# A nanobody meets the strands and loops of a cupin

The surface this nanobody covers is a stretch of beta strands edged by loops and a small helical segment, with charged side chains scattered among aromatic and aliphatic ones. It belongs to an (S)-ureidoglycine aminohydrolase cupin domain-containing protein from Betaproteobacteria.

Target: MSASAPAASAPFLSDFRADPAPVHDNPRPDRLVQGNPDRTTWTHYSAPQGDFDCGFWACEPGAWRIAFPAGKEEFFHVISGRLRITSHAGEAREFGPGDACVIPAGFEGVFEVIEPVRKHFVVIDRNAG

Starting nanobody: DVQLVESGGGLVQPGGSLRLSCAASGFTISRAESGWFRQAPGKEREFIGAIGGSGGSTYYAISERGRFTISRDNSKNTLYLQMNSLRPEDTAVYYCAAEGPRSSHYNHDVKYDYWGQGTLVTVSS

The predicted pose of the binder on its target:
Amino acid sequence: MSASAPAASAPFLSDFRADPAPVHDNPRPDRLVQGNPDRTTWTHYSAPQGDFDCGFWACEPGAWRIAFPAGKEEFFHVISGRLRITSHAGEAREFGPGDACVIPAGFEGVFEVIEPVRKHFVVIDRNAG
Amino acid sequence: DVQLVESGGGLVQPGGSLRLSCAASGFTISRAESGWFRQAPGKEREFIGAIGGSGGSTYYAISERGRFTISRDNSKNTLYLQMNSLRPEDTAVYYCAAEGPRSSHYNHDVKYDYWGQGTLVTVSS
Repeated sequence: MSASAPAASAPFLSDFRADPAPVHDNPRPDRLVQGNPDRTTWTHYSAPQGDFDCGFWACEPGAWRIAFPAGKEEFFHVISGRLRITSHAGEAREFGPGDACVIPAGFEGVFEVIEPVRKHFVVIDRNAG
Repeated sequence: DVQLVESGGGLVQPGGSLRLSCAASGFTISRAESGWFRQAPGKEREFIGAIGGSGGSTYYAISERGRFTISRDNSKNTLYLQMNSLRPEDTAVYYCAAEGPRSSHYNHDVKYDYWGQGTLVTVSS
């Protein structure tokens, strides 16, 4: 056995009990529709390939446009608050506590936080890099 | 390498029209959102509008709605800005821009990392 090289550690769980440093931001100014809501992201796991992230997210009321490129999709589950997503064509859906949603690749619309939102999210981007 | 090259700028009289082109190379223009910005002398850079990647929806700054039209020709890998009813205050350097490399670290947003060098539009009698 070689004692000079550390053994590669086996992968382990990311159980969201850690306290990762939050990242604070606001929507890109060219996307703003209403207000300038504060967003906070706690990333609990990022795949080494950079194509998979998940964690916890919070957002104050406001609205901004979203445009998901090819290969990017998001799953989320609302813990608290209320949000509405309206497609560019005008069809809207509201989500409150316990509701889940997938924003699929290519989706274009408006993301609106009606009441301060807390959600878990998973983002995959097959074209990250 | 990624490159965006604007063309079509020039001198135009008030009330006139211009069509700007932005030829992309090194990436597929429809891969992500791309758009147009402008910067007048002594002013901050200003968003004009954008077109989404695969979905192709267009969005415009409220002040520019109705006079400017963004389109894209995917077969030519080219973004366009049609400007009508031009006014002296539209005098500016016009830039096309595209979202840069993607990361899953920020939900909903990718930064505009790719920029052209700009094309000058002068509106004057």

All structures here, and the outcomes inferred from them, are computed rather than measured. Each round applies one or more swaps to the running best. Residues are numbered sequentially along each chain, without an antibody numbering scheme.

## CDR3 and CDR2 beside the target's arginines

Q: Is Y112W predicted to strengthen binding?

A: Yes, and it is carried forward. In CDR3, Tyr112 rests against target Arg28. Tryptophan keeps that contact and also reaches target Asp30, making a hydrogen bond. Its larger ring and NH donor plausibly suit this neighboring arginine and acid.

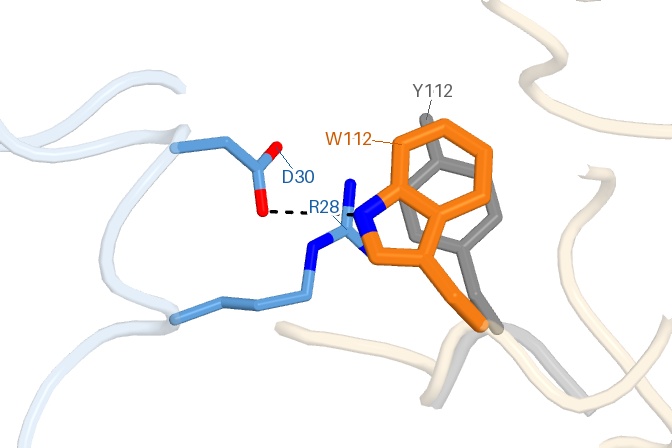
Y112W beside target Arg28 and Asp30, with the old side chain gray, the new one orange and target residues blue. Each close-up shows one of several predicted models, with close polar atoms joined by dashes; a bond that most other predictions lack is treated as absent in the text.

Q: How does Y59Q classify for predicted affinity?

A: Strongly affinity-reducing. Like the CDR2 tyrosine, glutamine lies against target Arg65, and it even adds a hydrogen bond. However, binder Gly55 and Gly56 lose their backbone hydrogen bonds to target Glu108, suggesting that the ring helps position the loop.

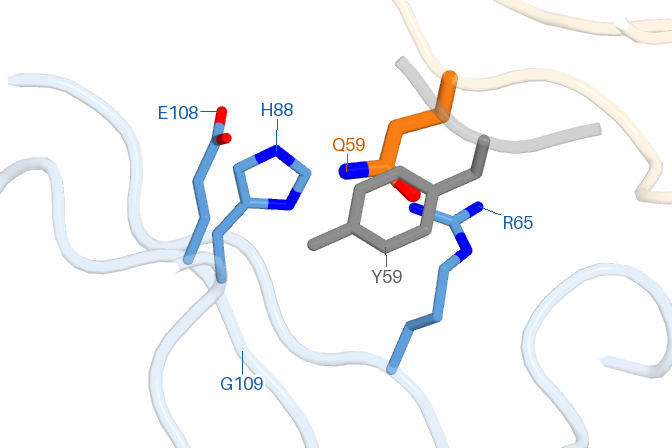
Y59Q with target Arg65, His88, Glu108 and Gly109.

Q: Would V110Q be expected to give a worse binder or a better one?

A: A better one, and the swap joins the running best. Glutamine retains valine's backbone hydrogen bond to target Arg28, while adding contact with target Pro69 and a hydrogen bond to Lys72. The longer, polar side chain apparently outweighs the loss of binder Arg102's salt bridge to target Asp125.

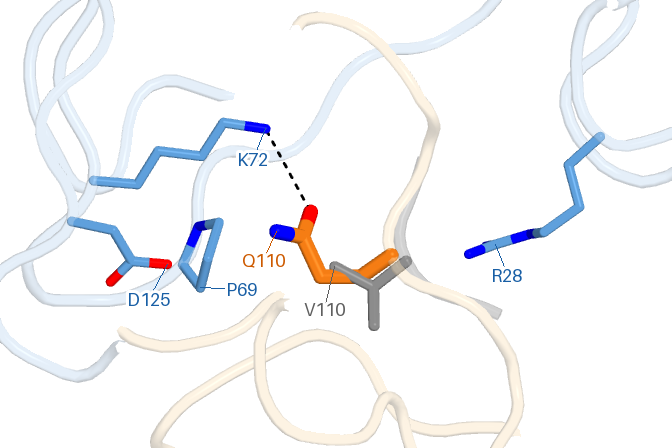
V110Q with target Arg28, Pro69, Lys72 and Asp125.

## Around CDR2 and target Glu108

Q: Does G52N outperform the running best in modelled binding?

A: No, it underperforms. Binder Gly52 only grazes target Glu108, whereas asparagine hydrogen-bonds to it and meets target Ala67. But the nanobody shifts, and its Gly53 and Gly55 lose their backbone bonds to that glutamate. A side chain here seems to obstruct the loop's close approach.

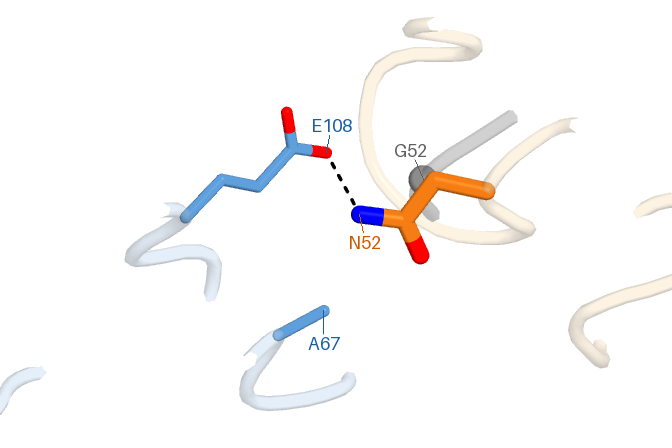
G52N with target Ala67 and Glu108.

Q: What is the predicted verdict on G52Y+R102N+N107Y?

A: Highly detrimental. Binder Tyr52 presses against target Ala67 and Glu108, while Asn102 gives up arginine's salt bridge to target Asp53. Tyr107 stays against target Trp57 and adds a hydrogen bond to Lys119. The binder moves, perhaps through crowding at position 52, though no single swap can be blamed.

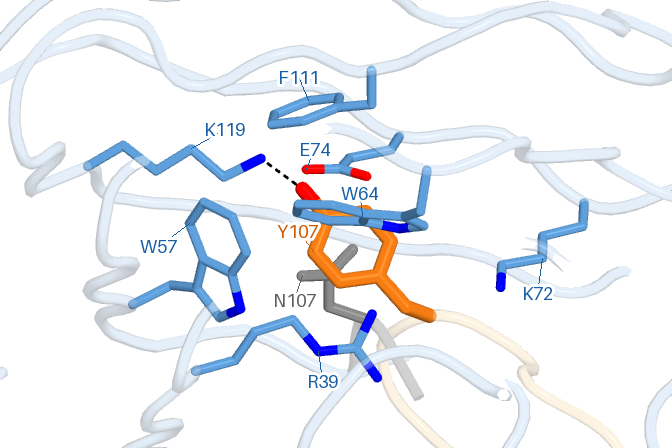
N107Y among target residues including Trp57, Glu74 and Lys119.

Q: Does G55Y+G56H+H105S strengthen computed binding?

A: No, it weakens it greatly. Binder Tyr55 keeps the backbone bond to target Glu108, but His56 loses its own. Ser105, replacing a histidine with no stable partner, merely brushes target Asp53 and Lys72. The binder shifts and sheds more CDR2 backbone bonds, a possible cause of the group's decline.

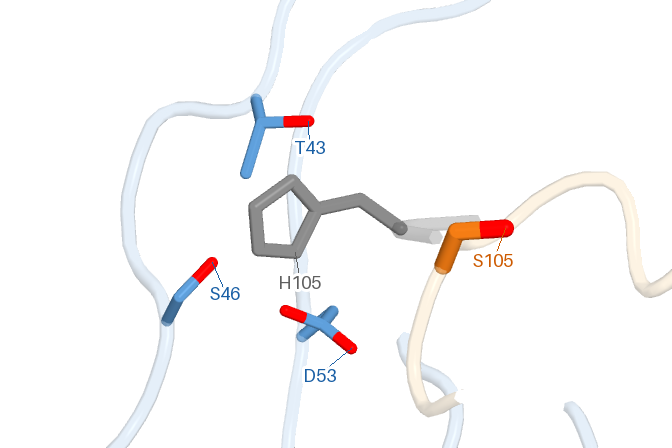
H105S with target Thr43, Ser46 and Asp53.

Q: Is G55A predicted to be affinity-enhancing, affinity-reducing or neutral?

A: Neutral, so glycine stays. Alanine preserves the backbone bond to target Glu108 and nestles against it and His88, while binder Ser57 loses its packing against the glutamate. A methyl group appears to fit without helping.

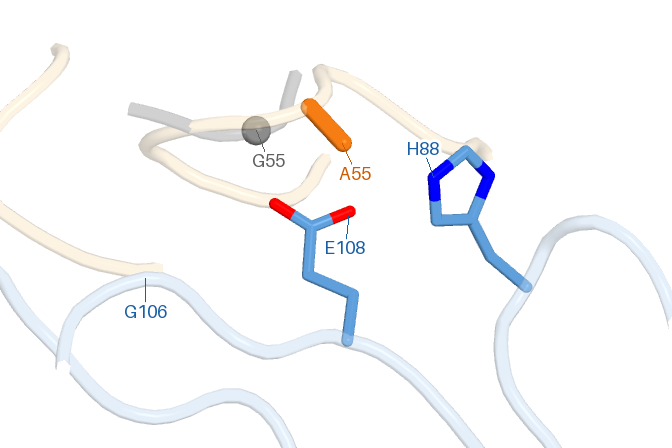
G55A with target His88, Gly106 and Glu108.

## The charged patch and the strand face

Q: Would E33L+Y106H+D109E leave the nanobody with a worse or a better predicted hold on the target?

A: Much worse, and the binder cannot be placed reliably. Beforehand, its Glu33 in CDR1 pairs with target Arg28, Arg31 and Arg65, its Asp109 pairs with target Arg31 and Arg39, and its Tyr106 lies across the strands. Putting leucine among those arginines is a plausible culprit, but the new contacts are unknown.

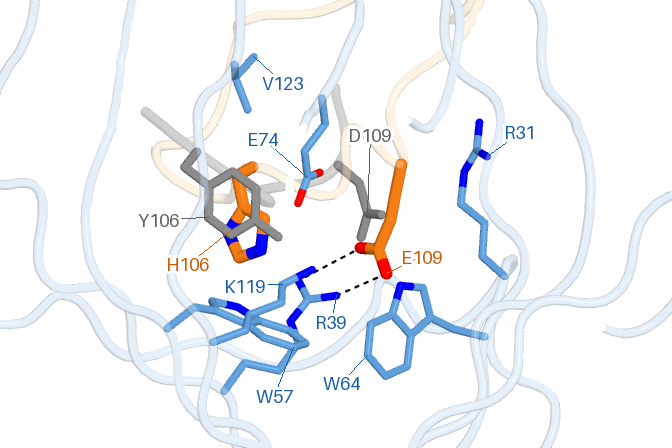
D109E and Y106H with target residues including Arg31, Arg39, Trp57 and Glu74.

Q: Is A50V+G52A+Y106K expected to outperform the running best?

A: No, it underperforms. Binder Val50 makes only glancing contact, as alanine does, and Ala52 leans on target Glu108. Lys106 meets target Asp53 but abandons tyrosine's contacts, including target Trp57, Phe121 and Val123. Losing the ring or crowding CDR2 could each contribute.

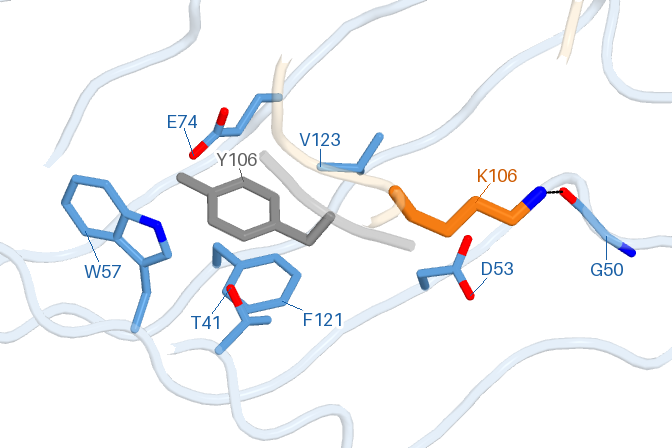
Y106K with target residues including Asp53, Trp57, Phe121 and Val123.

Q: What is the computed verdict on Y106H alone?

A: Neutral, and the running best is unchanged. Histidine preserves tyrosine's contacts with target Trp57, Phe121 and Val123, plus the hydrogen bonds to Glu74 and Lys119. A smaller polar ring seems able to do the same job, so this swap alone does not explain the E33L+Y106H+D109E result.

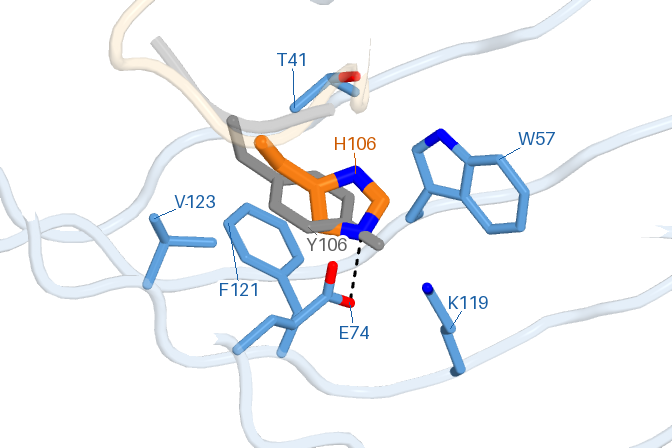
Y106H with target residues including Trp57, Glu74, Lys119 and Phe121.

Q: Does S103R+Y106H+H108G strengthen predicted binding?

A: Yes, and all three swaps are carried forward. Binder Arg103 forms a salt bridge to target Asp53, where serine has no lasting contact. His106 now sits against target Thr43 and hydrogen-bonds to Ser46 and Asp53. Binder position 108 makes little contact before or after. Since Y106H alone is neutral, the gain presumably needs at least one of its companions.

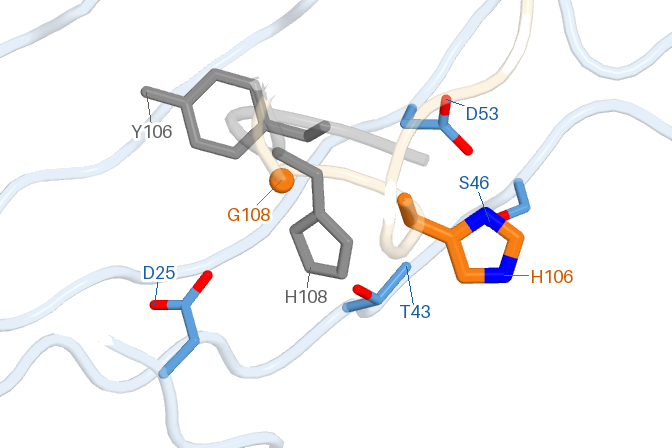
Y106H and H108G with target Asp25, Thr43, Ser46 and Asp53, the old binder overlaid on the new pose.

## Around target Arg65 and Ala67

Q: How does G52F classify for modelled affinity?

A: Strongly affinity-reducing. Where glycine hardly reaches the target, phenylalanine contacts target Arg65, Ala67 and Glu108. The binder shifts, its Glu33 loses the salt bridge to target Arg65, and its own Arg31 loses a backbone bond to target Ala70. Bulk here probably forces neighboring contacts apart.

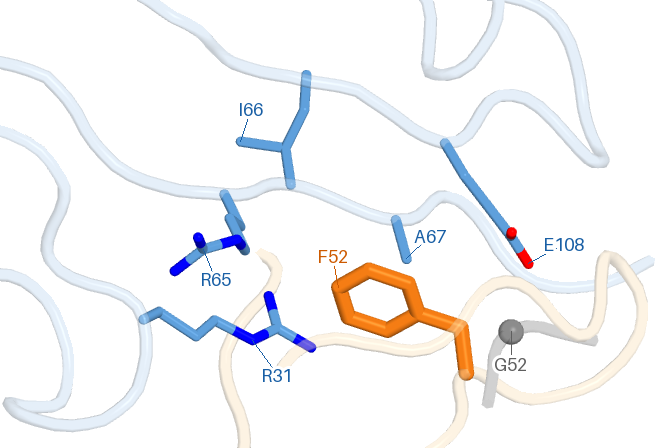
G52F with target residues including Arg65, Ala67 and Glu108.

Q: Would E33Q+N107W+Q110W be predicted to yield a worse binder or a better one?

A: A much worse one. Binder Gln33 trades salt bridges for hydrogen bonds to target Arg28 and Arg31. Trp107 contacts target Trp57, Glu74 and Val123 instead of Thr41 and Phe121, and Trp110 touches target Lys72 without glutamine's hydrogen bond. Lost charge and added bulk may both matter.

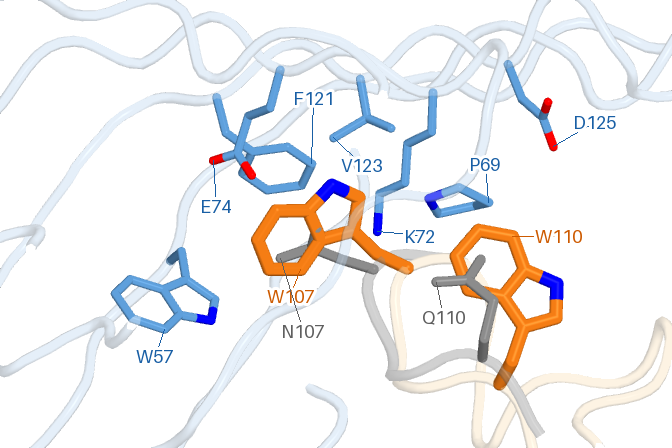
N107W and Q110W with target residues including Trp57, Pro69, Lys72 and Val123.

Q: Does E33D+H106Y+W112Y outperform the running best in the prediction?

A: No, it falls far behind, with no dependable bound arrangement to inspect. The swaps shorten the acid facing the target's arginines and replace the binder's hydrogen-bond partners for target Ser46, Asp53 and Asp30. Aspartate may lack the reach, but this round cannot isolate that.

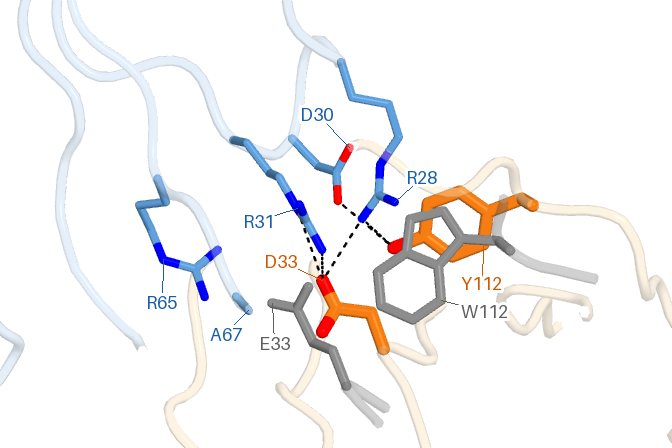
E33D and W112Y with target Arg28, Asp30, Arg31, Arg65 and Ala67.

## Serines in CDR3 and CDR2

Q: What is the modelled verdict on S104R?

A: Detrimental. Binder Ser104 skims target Asp25, yet arginine finds no stable partner. The binder shifts, losing CDR1 contacts with target Pro69 and Ala70. The local contacts do not explain why.

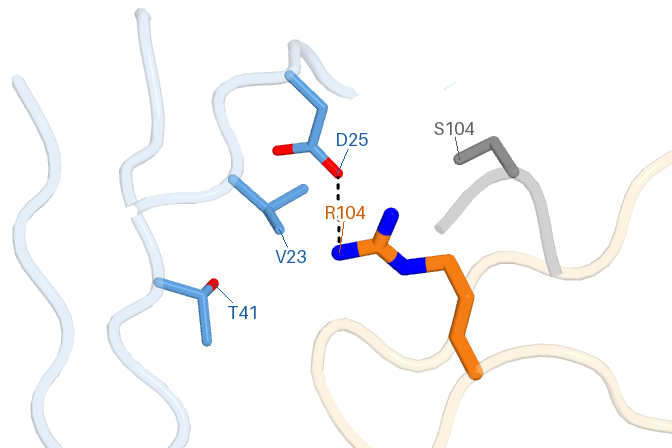
S104R with target Val23, Asp25 and Thr41, the old binder overlaid on the new pose.

Q: Is S54V expected to strengthen binding?

A: No, predicted binding stays about the same, and serine remains. Valine turns a light touch on target Gly106 and Glu108 into packing against Ala70 and Gly106. Binder Ala32 loses contact with target Pro69, perhaps cancelling any gain.

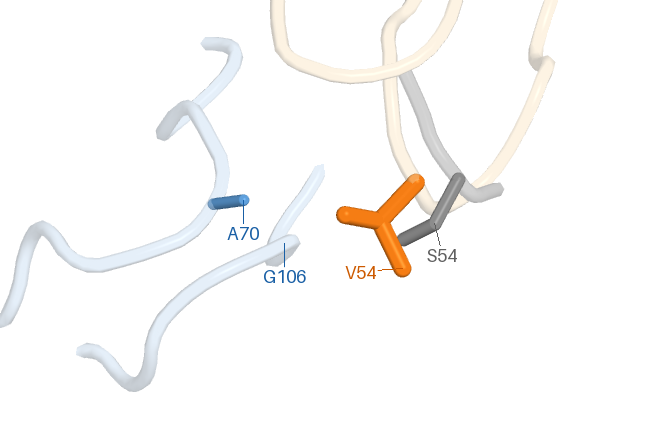
S54V with target Ala70 and Gly106.

## The whole interface

The overall best carries S103R+Y106H+H108G+V110Q+Y112W. It is predicted to bind far better than the start, with a confidently modelled interface.

Final nanobody: DVQLVESGGGLVQPGGSLRLSCAASGFTISRAESGWFRQAPGKEREFIGAIGGSGGSTYYAISERGRFTISRDNSKNTLYLQMNSLRPEDTAVYYCAAEGPRRSHHNGDQKWDYWGQGTLVTVSS

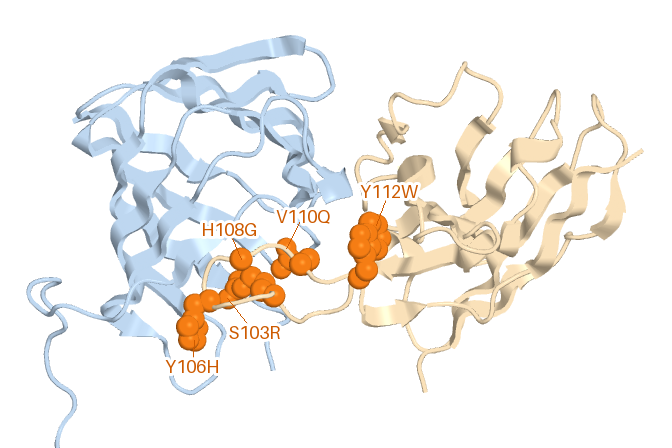
The final complex, with the target pale blue, the binder pale orange and side chains that differ from the start as orange spheres.

The predictions favor acids facing the target's arginines: binder Glu33, Glu99 and Asp109 together engage target Arg28, Arg31, Arg39 and Arg65. Every replacement of Glu33 fares badly, although always alongside other swaps. Nearby, the binder does better with tryptophan at 112, a hydrogen-bonding glutamine at 110 and the tyrosine ring at 59.

On the strand face, the favored combination places binder Arg103 and His106 against target Asp53, with glycine at binder position 108. Arginine at neighboring position 104 is disfavored.

In CDR2, the predictions favor a compact loop whose backbone hydrogen-bonds to target Glu108. Binder positions 54 and 55 tolerate valine and alanine respectively, but 52 does best as glycine. Avoid bulk there, since its new contacts appear to come at the cost of those already holding the loops in place.